Interviewer: The target is succinate dehydrogenase assembly factor 2 from Moraxella: MSKEPTLHQRRIIYQARRGLKELDYYIDPYVKEHYLLADDDEQSAFERLLGYEDPDLLLFFLGQDSPDDEKVAHLIQKIKTLKYA

The starting design is a 92-residue minibinder: SLDPAARAFMALFEEFRKQKGMEGYERFTNARPDRALELARRVVEAYRGKMSPDTLSVFEETRRAVEGGASSRDLMLLIHKLGRRLEKALAQ

In silico complex, binder last:
Amino acid sequence: MSKEPTLHQRRIIYQARRGLKELDYYIDPYVKEHYLLADDDEQSAFERLLGYEDPDLLLFFLGQDSPDDEKVAHLIQKIKTLKYA
Amino acid sequence: SLDPAARAFMALFEEFRKQKGMEGYERFTNARPDRALELARRVVEAYRGKMSPDTLSVFEETRRAVEGGASSRDLMLLIHKLGRRLEKALAQ
């Protein structure tokens, strides 16, 4: 049974589309299959993740830089494992 | 007031940050990697006392990538990484 997103969650889902195909490769599966099922803390971390600039996010996913937010850093690793698990 | 090279670098970096999509970033970096590097070099020289070891390391990595003919994608990422660090250093 799929969850219906709240208005706030719909806004986050819309914001998650970055327009960089390489970034969307990482982010789209998470939004589609995980975001609405995540707990409040993880959903909040995802919102903060989306506050980073696109090149920063790509550097984070590639392991070539690290965010200063530890929960965002953990979420980056989780998203990466979803692509290569 | 900032050194002229710092003003020029920040103007270039702001133009870079306005690009949309990977094609926009790559078009920008294909056109200007030597200029971005030269301005960054002048900033590092003019503001050496504000440069952390990490910032200097990223500058050297970027210089090697430009001189070694790294891909437009890799240069885009390195120029952004360097620009953020120089921006922080200049804000101190």
């Amino acid at each position: 049974m799929s969850k219906e997103p709240t208005l706030h969650q719909r806004r986050i889902i819309y914001q998650a589309r970055r327009g960089l195909k390489e970034l969307d490769y990482y982010i789209d599966p998470y939004v589609k299959e995980h975001y609405l099922l995540a707990d409040d803390d993880e959903q909040s971390a995802f919102e903060r993740l989306l506050g980073y600039e696109d090149p920063d996010l790509l550097l984070f996913f590639l392991g070539q830089d690290s965010p200063d937010d530890e929960k965002v850093a953990h979420l980056i690793q989780k998203i990466k494992t979803l692509k290569y698990a | 007031s900032l050194d002229p090279a710092a003003r020029a670098f920040m103007a270039l970096f702001e133009e870079f940050r306005k690009q949309k999509g990977m094609e926009g970033y790559e078009r920008f970096t294909n056109a200007r990697p030597d200029r971005a590097l030269e301005l960054a070099r002048r900033v590092v020289e003019a503001y050496r006392g504000k440069m952390s070891p990490d910032t200097l390391s990223v500058f050297e990595e970027t210089r090697r990538a430009v001189e070694g003919g790294a891909s437009s994608r890799d240069l885009m990422l390195l120029i952004h990484k360097l620009g953020r660090r120089l921006e922080k250093a200049l804000a101190q």

Where do they meet?

Designer: The structures and binding outcomes discussed here all come from computation, not measurement. The target offers a hydrophobic patch of Pro55, Leu58 and Leu59, with Leu20 nearby and the acidic Glu22, Glu53, Asp56 and Asp65 around it. The binder faces this mainly with its fifth helix, helped by Arg17 on the first and Met22 and Tyr25 on the second.

Interviewer: The first trial is H80R. The binder's His80, on the fifth helix, lies against the target's Glu53, Pro55 and Asp56 and hydrogen-bonds to Asp56. What is the expected effect on binding?

Designer: Essentially none is expected, so the starting design remains the parent sequence. Arg80 forms a salt bridge with Asp56, and the binder's Arg84 and Lys88 reach the target's Phe60 and Asp68. However, the binder's Arg17 loses Glu53, Lys81 loses Leu59 and Arg84 loses Asp56. Gains and losses may cancel.

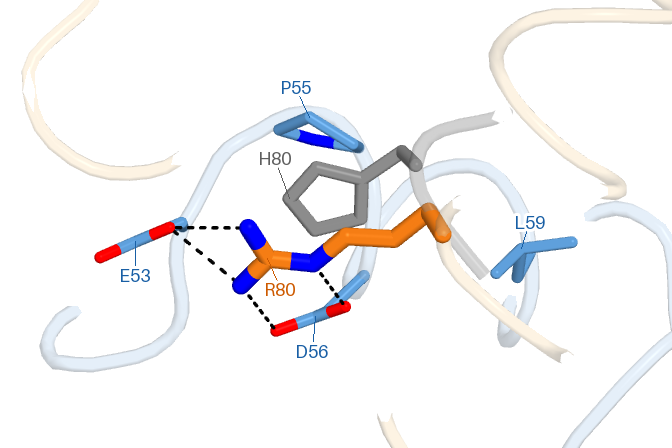
H80R beside the target's Glu53, Pro55, Asp56 and Leu59, with the old side chain gray, the new one orange and target residues blue. In every panel, a dashed line is a polar contact in that particular model; the text goes by what most predictions agree on, which may be fewer bonds.

Interviewer: Leu77, on the same helix, rests on the target's Pro55, Leu58 and Leu59. How should L77F rank against the parent sequence?

Designer: Far below it in predicted binding. No reliable bound arrangement emerges, so there are no new contacts to read. Phenylalanine is hydrophobic too, but its rigid ring may not fit where leucine does.

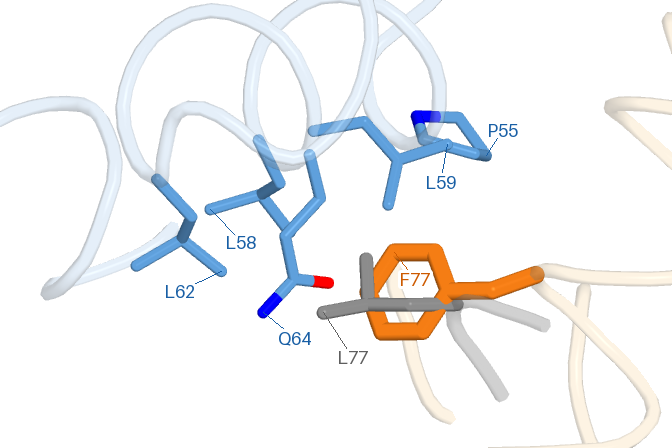
L77F with the target's Pro55, Leu58, Leu59, Leu62 and Gln64.

Interviewer: Leu2, in a loop at the binder's start, makes no lasting contact with the target. Does binding survive L2K intact?

Designer: Yes, and it is predicted to improve, so L2K enters the parent sequence. Lys2 makes no lasting contact either, and the binder's Lys81 loses the target's Leu59. The contacts don't explain the gain.

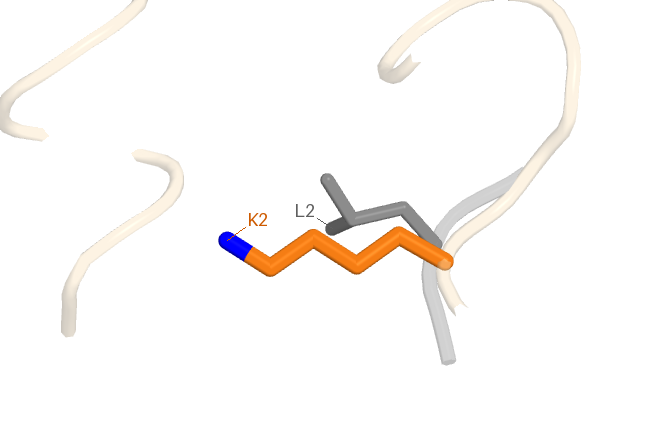
L2K, with the old binder overlaid on the new pose and no target residue near enough to draw.

Interviewer: Evaluate T29V/M76F. Thr29, on the second helix, has no steady partner on the target, while Met76, on the fifth, sits against the target's Pro55.

Designer: Predicted affinity increases, and both changes are carried forward. Val29 still has no partner, and Phe76 only grazes Pro55 and Leu58. Better packing within the binder is conceivable, but neither change can be credited alone.

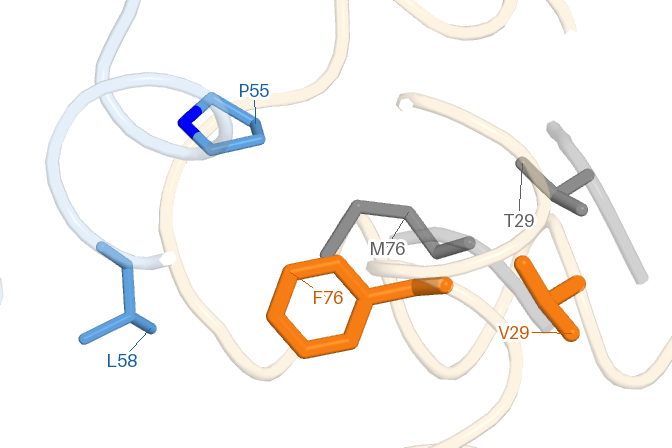
T29V/M76F with the target's Pro55 and Leu58.

Interviewer: His80 still meets the target's Glu53, Pro55 and Asp56, with its hydrogen bond in place. Would this parent sequence hold on more firmly with H80R?

Designer: No, far less firmly in the model. Arg80 bridges to Asp56 and lies on Pro55 and Leu59. The contacts with Phe60 and Asp68 reappear, while the binder's Arg17 and Arg84 again lose their bridges to Glu53 and Asp56. A similar exchange was neutral earlier, so its cost seems to depend on the surrounding sequence.

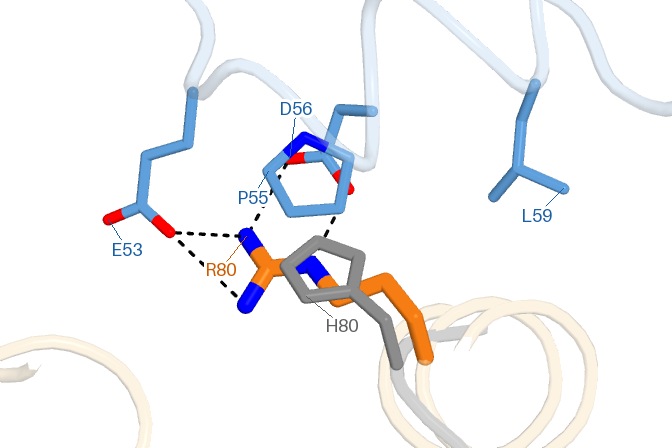
H80R with the target's Glu53, Pro55, Asp56 and Leu59.

Interviewer: The binder's Met22 touches the target's Leu20, and Leu77 covers the hydrophobic patch. What do you expect from M22Y/L77N?

Designer: Binding is expected to diminish sharply, and the pair is dropped. The model cannot place the binder with confidence. Polar asparagine seems a poor partner for the target's leucines, but the bulky tyrosine could also be responsible.

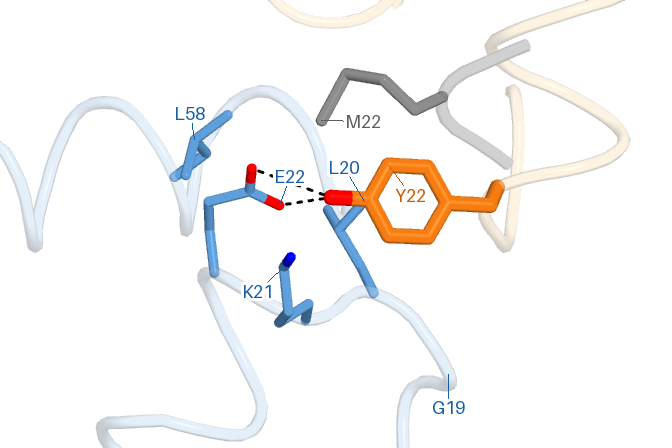
M22Y with the target's Gly19, Leu20, Lys21, Glu22 and Leu58.

Interviewer: Phe16, on the first helix, has no stable contact with the target. Where does F16M rank?

Designer: Above the parent sequence in predicted binding, so it is kept. Met16 stays off the target too. The binder's Met22 gains contact with the target's Glu22, while Arg73 loses its bridge to that glutamate and His80 packs less against Asp56. A flexible methionine might let the helices settle differently, but the contacts give no clear cause.

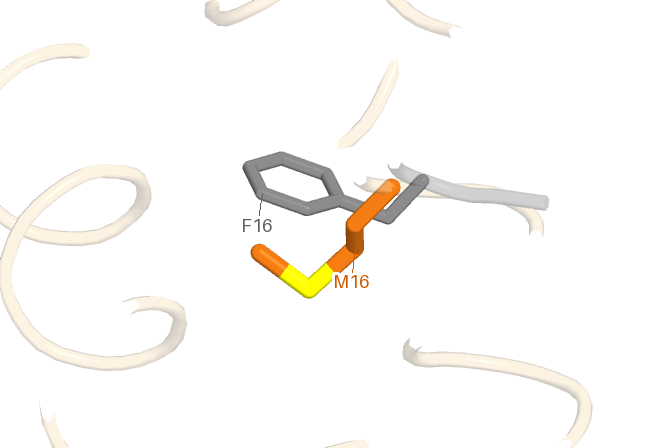
F16M, with no target residue close enough to show.

Interviewer: His80 now rests on the target's Pro55 and hydrogen-bonds to Asp56. Does binding come through H80R intact in this setting?

Designer: No, it is predicted to weaken greatly, and histidine stays. Arg80 bridges to both Glu53 and Asp56 and touches Pro55 and Leu59. The binder's Arg73 regains Glu22, and the Phe60 and Asp68 contacts return, but Leu77 leaves Pro55 and Met22 leaves Glu22. Perhaps the longer side chain shifts the helix in a way extra salt bridges cannot repay.

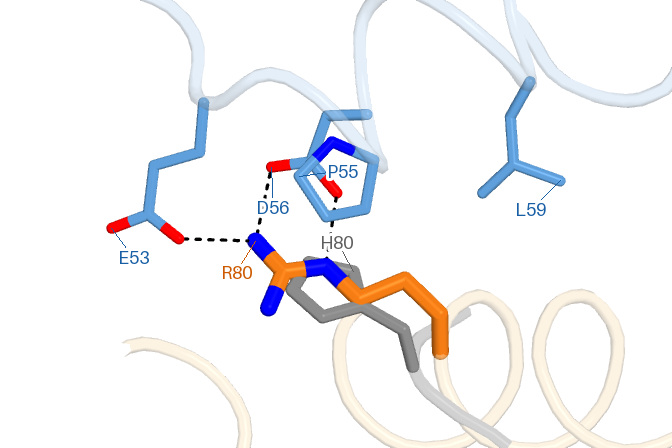
H80R alongside the target's Glu53, Pro55, Asp56 and Leu59.

Interviewer: Ser52 is in a binder loop and forms no regular contact with the target. Evaluate the effect of S52T.

Designer: There is no discernible effect on predicted affinity, and serine stays. Thr52 also has no partner, which may be why the added methyl matters little. The binder's Met22 loses the target's Glu22 and Leu58, and Lys81 loses Leu59, apparently without cost.

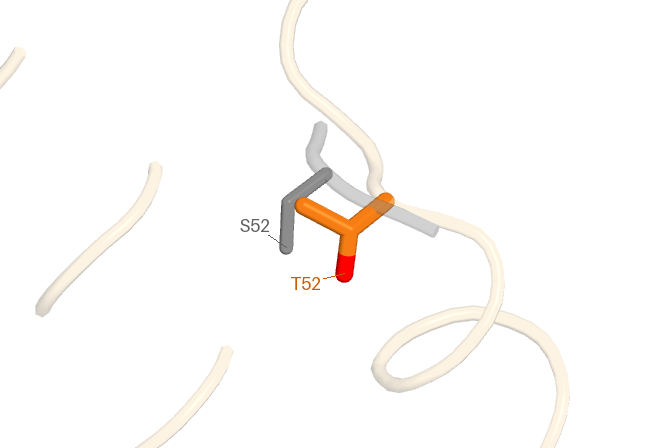
S52T, with no target residue within drawing range.

Interviewer: Ala8, on the first helix, doesn't engage the target. Would the binder hold on more firmly with A8E?

Designer: Yes, more firmly according to the prediction, and A8E joins the parent sequence. Glu8 doesn't engage it either. The binder's Arg73 recovers its bridge to the target's Glu22 and His80 packs against Asp56 again, while Met22 loses Glu22 and Leu58, and Leu77 loses Pro55. Any benefit is probably indirect, perhaps through a steadier helix.

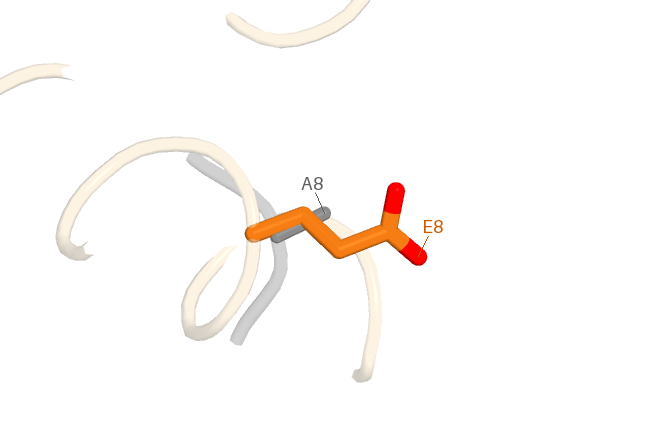
A8E, with no target residue near enough to appear.

Interviewer: Arg84, on the fifth helix, forms salt bridges with the target's Glu53 and Asp56. What should R84K do to binding?

Designer: It is expected to leave binding about the same, so arginine is retained. Lys84 keeps both bridges and lies against Asp56, while the binder's His80 loses its packing there. A positive charge on a long side chain seems sufficient.

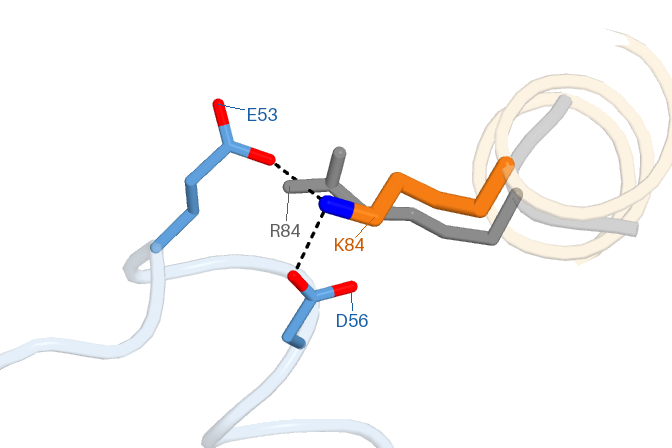
R84K with the target's Glu53 and Asp56.

Interviewer: His80 sits against the target's Pro55 and Asp56, hydrogen-bonding to the latter. How does H80L compare with the parent sequence?

Designer: Its predicted binding falls far below. Leu80 touches Pro55 and Leu59 but cannot supply the hydrogen bond. The binder's Arg17 picks up Pro55 and Asp56, and Met22 picks up Leu58, but Arg73 loses Glu22, Leu77 loses Leu58 and Arg84 loses Glu53. Taken with the arginine trials, this suggests histidine suits the spot by being both compact and polar.

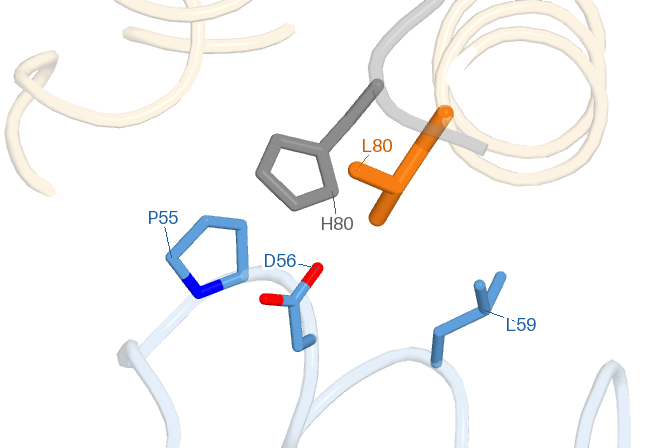
H80L with the target's Pro55, Asp56 and Leu59.

Interviewer: Phe76 by now lies against the target's Pro55. Does binding survive F76I?

Designer: It weakens greatly in the prediction, so Phe76 stays. Ile76 has no lasting hold on the target. The binder's Arg84 loses Glu53, although Arg17, Met22 and Leu77 gain packing on Glu53, Leu20 and Pro55, respectively. Short, branched isoleucine probably lacks the reach that phenylalanine and the original methionine have.

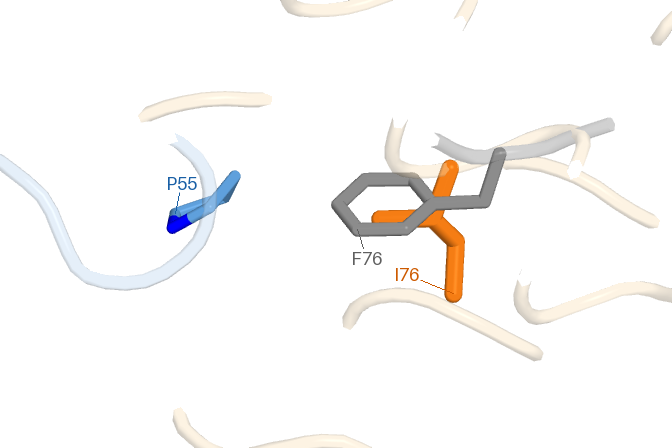
F76I with the target's Pro55.

Interviewer: The binder's Met22 only brushes the target's Leu20, Glu22 and Leu58. How does M22I affect affinity?

Designer: Predicted affinity decreases steeply, and methionine remains. Ile22 does settle against Leu20, so the contacts don't account for the drop. This position may need a slender, flexible side chain.

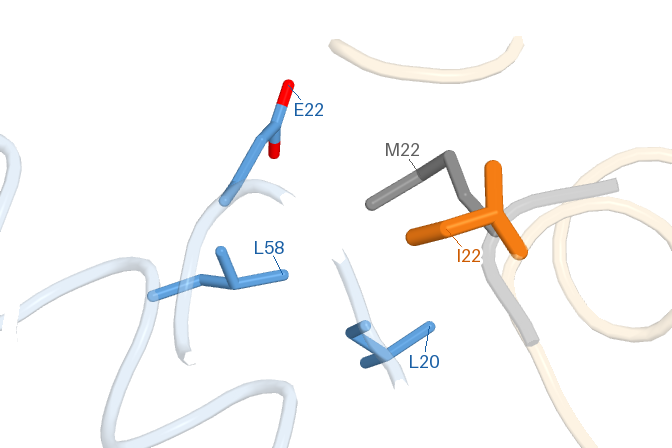
M22I with the target's Leu20, Glu22 and Leu58.

Interviewer: Arg17, on the first helix, makes a salt bridge with the target's Glu53. Would R17N give a firmer hold?

Designer: No, the modelled hold is less firm, and arginine stays. Asn17 just skims Glu53 and Pro55. It is shorter and uncharged, so the missing bridge is the likely cost.

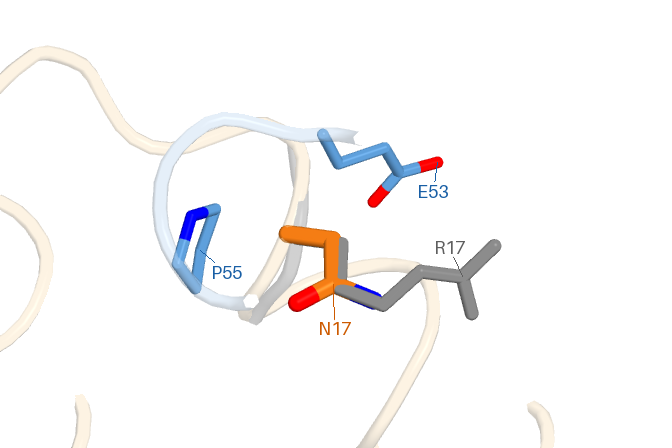
R17N with the target's Glu53 and Pro55.

Interviewer: Leu77 currently rests on the target's Leu58 and Leu59. What is the expected effect of L77E?

Designer: A large loss of binding is expected, with no dependable pose for the complex. Glutamate would put a negative charge against hydrophobic residues on an already acidic surface. Together with the phenylalanine result, that suggests both shape and hydrophobicity matter here.

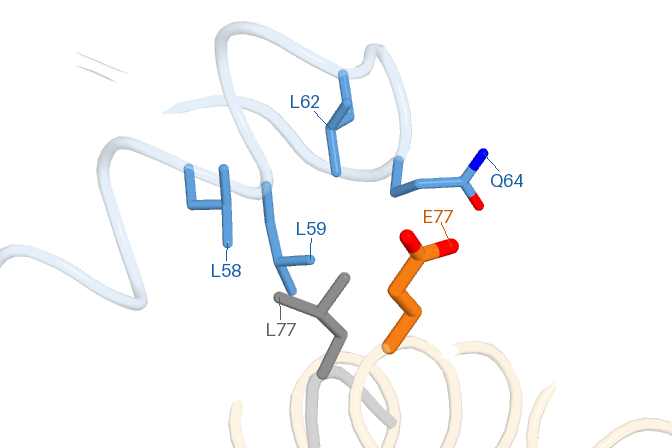
L77E with the target's Leu58, Leu59, Leu62 and Gln64.

Interviewer: Arg73, on the fifth helix, pairs with the target's Glu22 in a salt bridge. Where would you rank R73K?

Designer: About level with the parent sequence in predicted binding, so it isn't adopted. Lys73 hardly reaches Glu22. That bridge was also lost when F16M improved the prediction, so it probably contributes little.

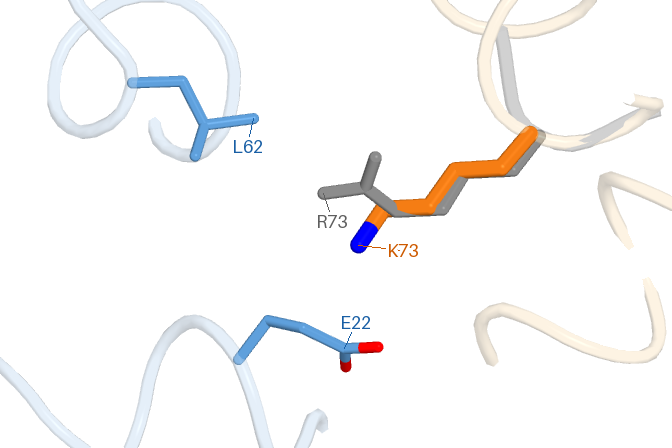
R73K with the target's Glu22 and Leu62.

Interviewer: Return to Phe76 and its contact with the target's Pro55. Is binding intact after F76Y?

Designer: No, it is predicted to weaken, and the parent sequence stands. Tyr76 makes no steady contact, though the binder's Met22 and Leu77 gain Leu20 and Pro55. The added hydroxyl may be awkward in this hydrophobic spot, moving the ring off the proline.

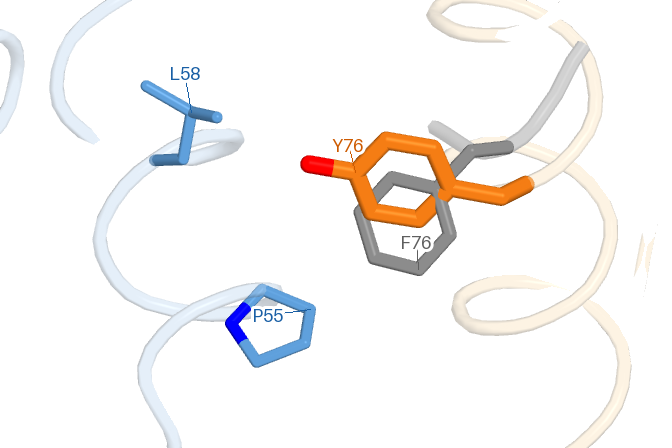
F76Y with the target's Pro55 and Leu58.

Interviewer: Evaluate R17Y, which replaces the arginine that bridges to the target's Glu53.

Designer: Computed affinity decreases greatly. Tyr17 finds no stable partner, and the binder's Arg84 also loses Glu53, while Met22 gains Leu20. As with asparagine, the lost charge is a likely cause, and the ring's bulk may add to it.

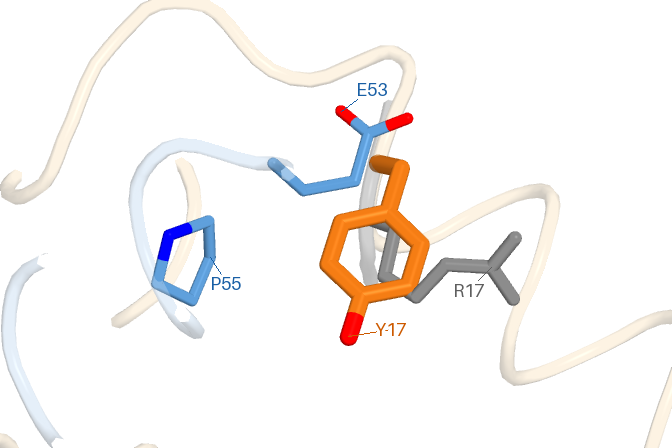
R17Y with the target's Glu53 and Pro55.

Interviewer: Which design comes out best overall?

Designer: The one carrying L2K/A8E/F16M/T29V/M76F: SKDPAAREFMALFEEMRKQKGMEGYERFVNARPDRALELARRVVEAYRGKMSPDTLSVFEETRRAVEGGASSRDLFLLIHKLGRRLEKALAQ

It has a confidently modelled interface and is predicted to bind far better than the starting design. Of its changed residues, only Phe76 touches the target.

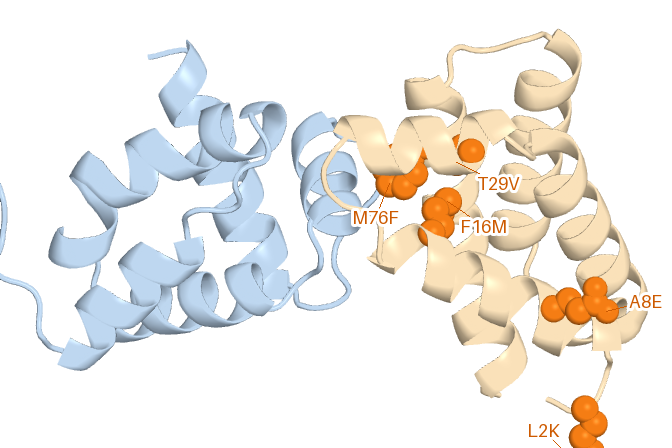
The whole final complex, with the target pale blue, the binder pale orange and side chains that differ from the start as orange spheres.

Interviewer: So what does this target want from a binder?

Designer: The predictions favor a closely fitted hydrophobic center: the binder's Leu77 on the target's Leu58 and Leu59, with Phe76 and Tyr25 on Pro55. Beside them, they favor compact, polar His80, hydrogen-bonded to Asp56.

Around that center they favor long, positive side chains: Arg17 for the target's Glu53, and arginine or lysine at binder position 84 for Glu53 and Asp56. Position 73 also accepts either. The binder's Lys81 hydrogen-bonds to the backbone of Gln64 and Arg85 bridges to Asp65, though neither is varied here.

In the binder, the predictions argue against a ring or a negative charge at 77, arginine or leucine at 80, isoleucine or tyrosine at 76, isoleucine in place of Met22, and giving up the charge at 17.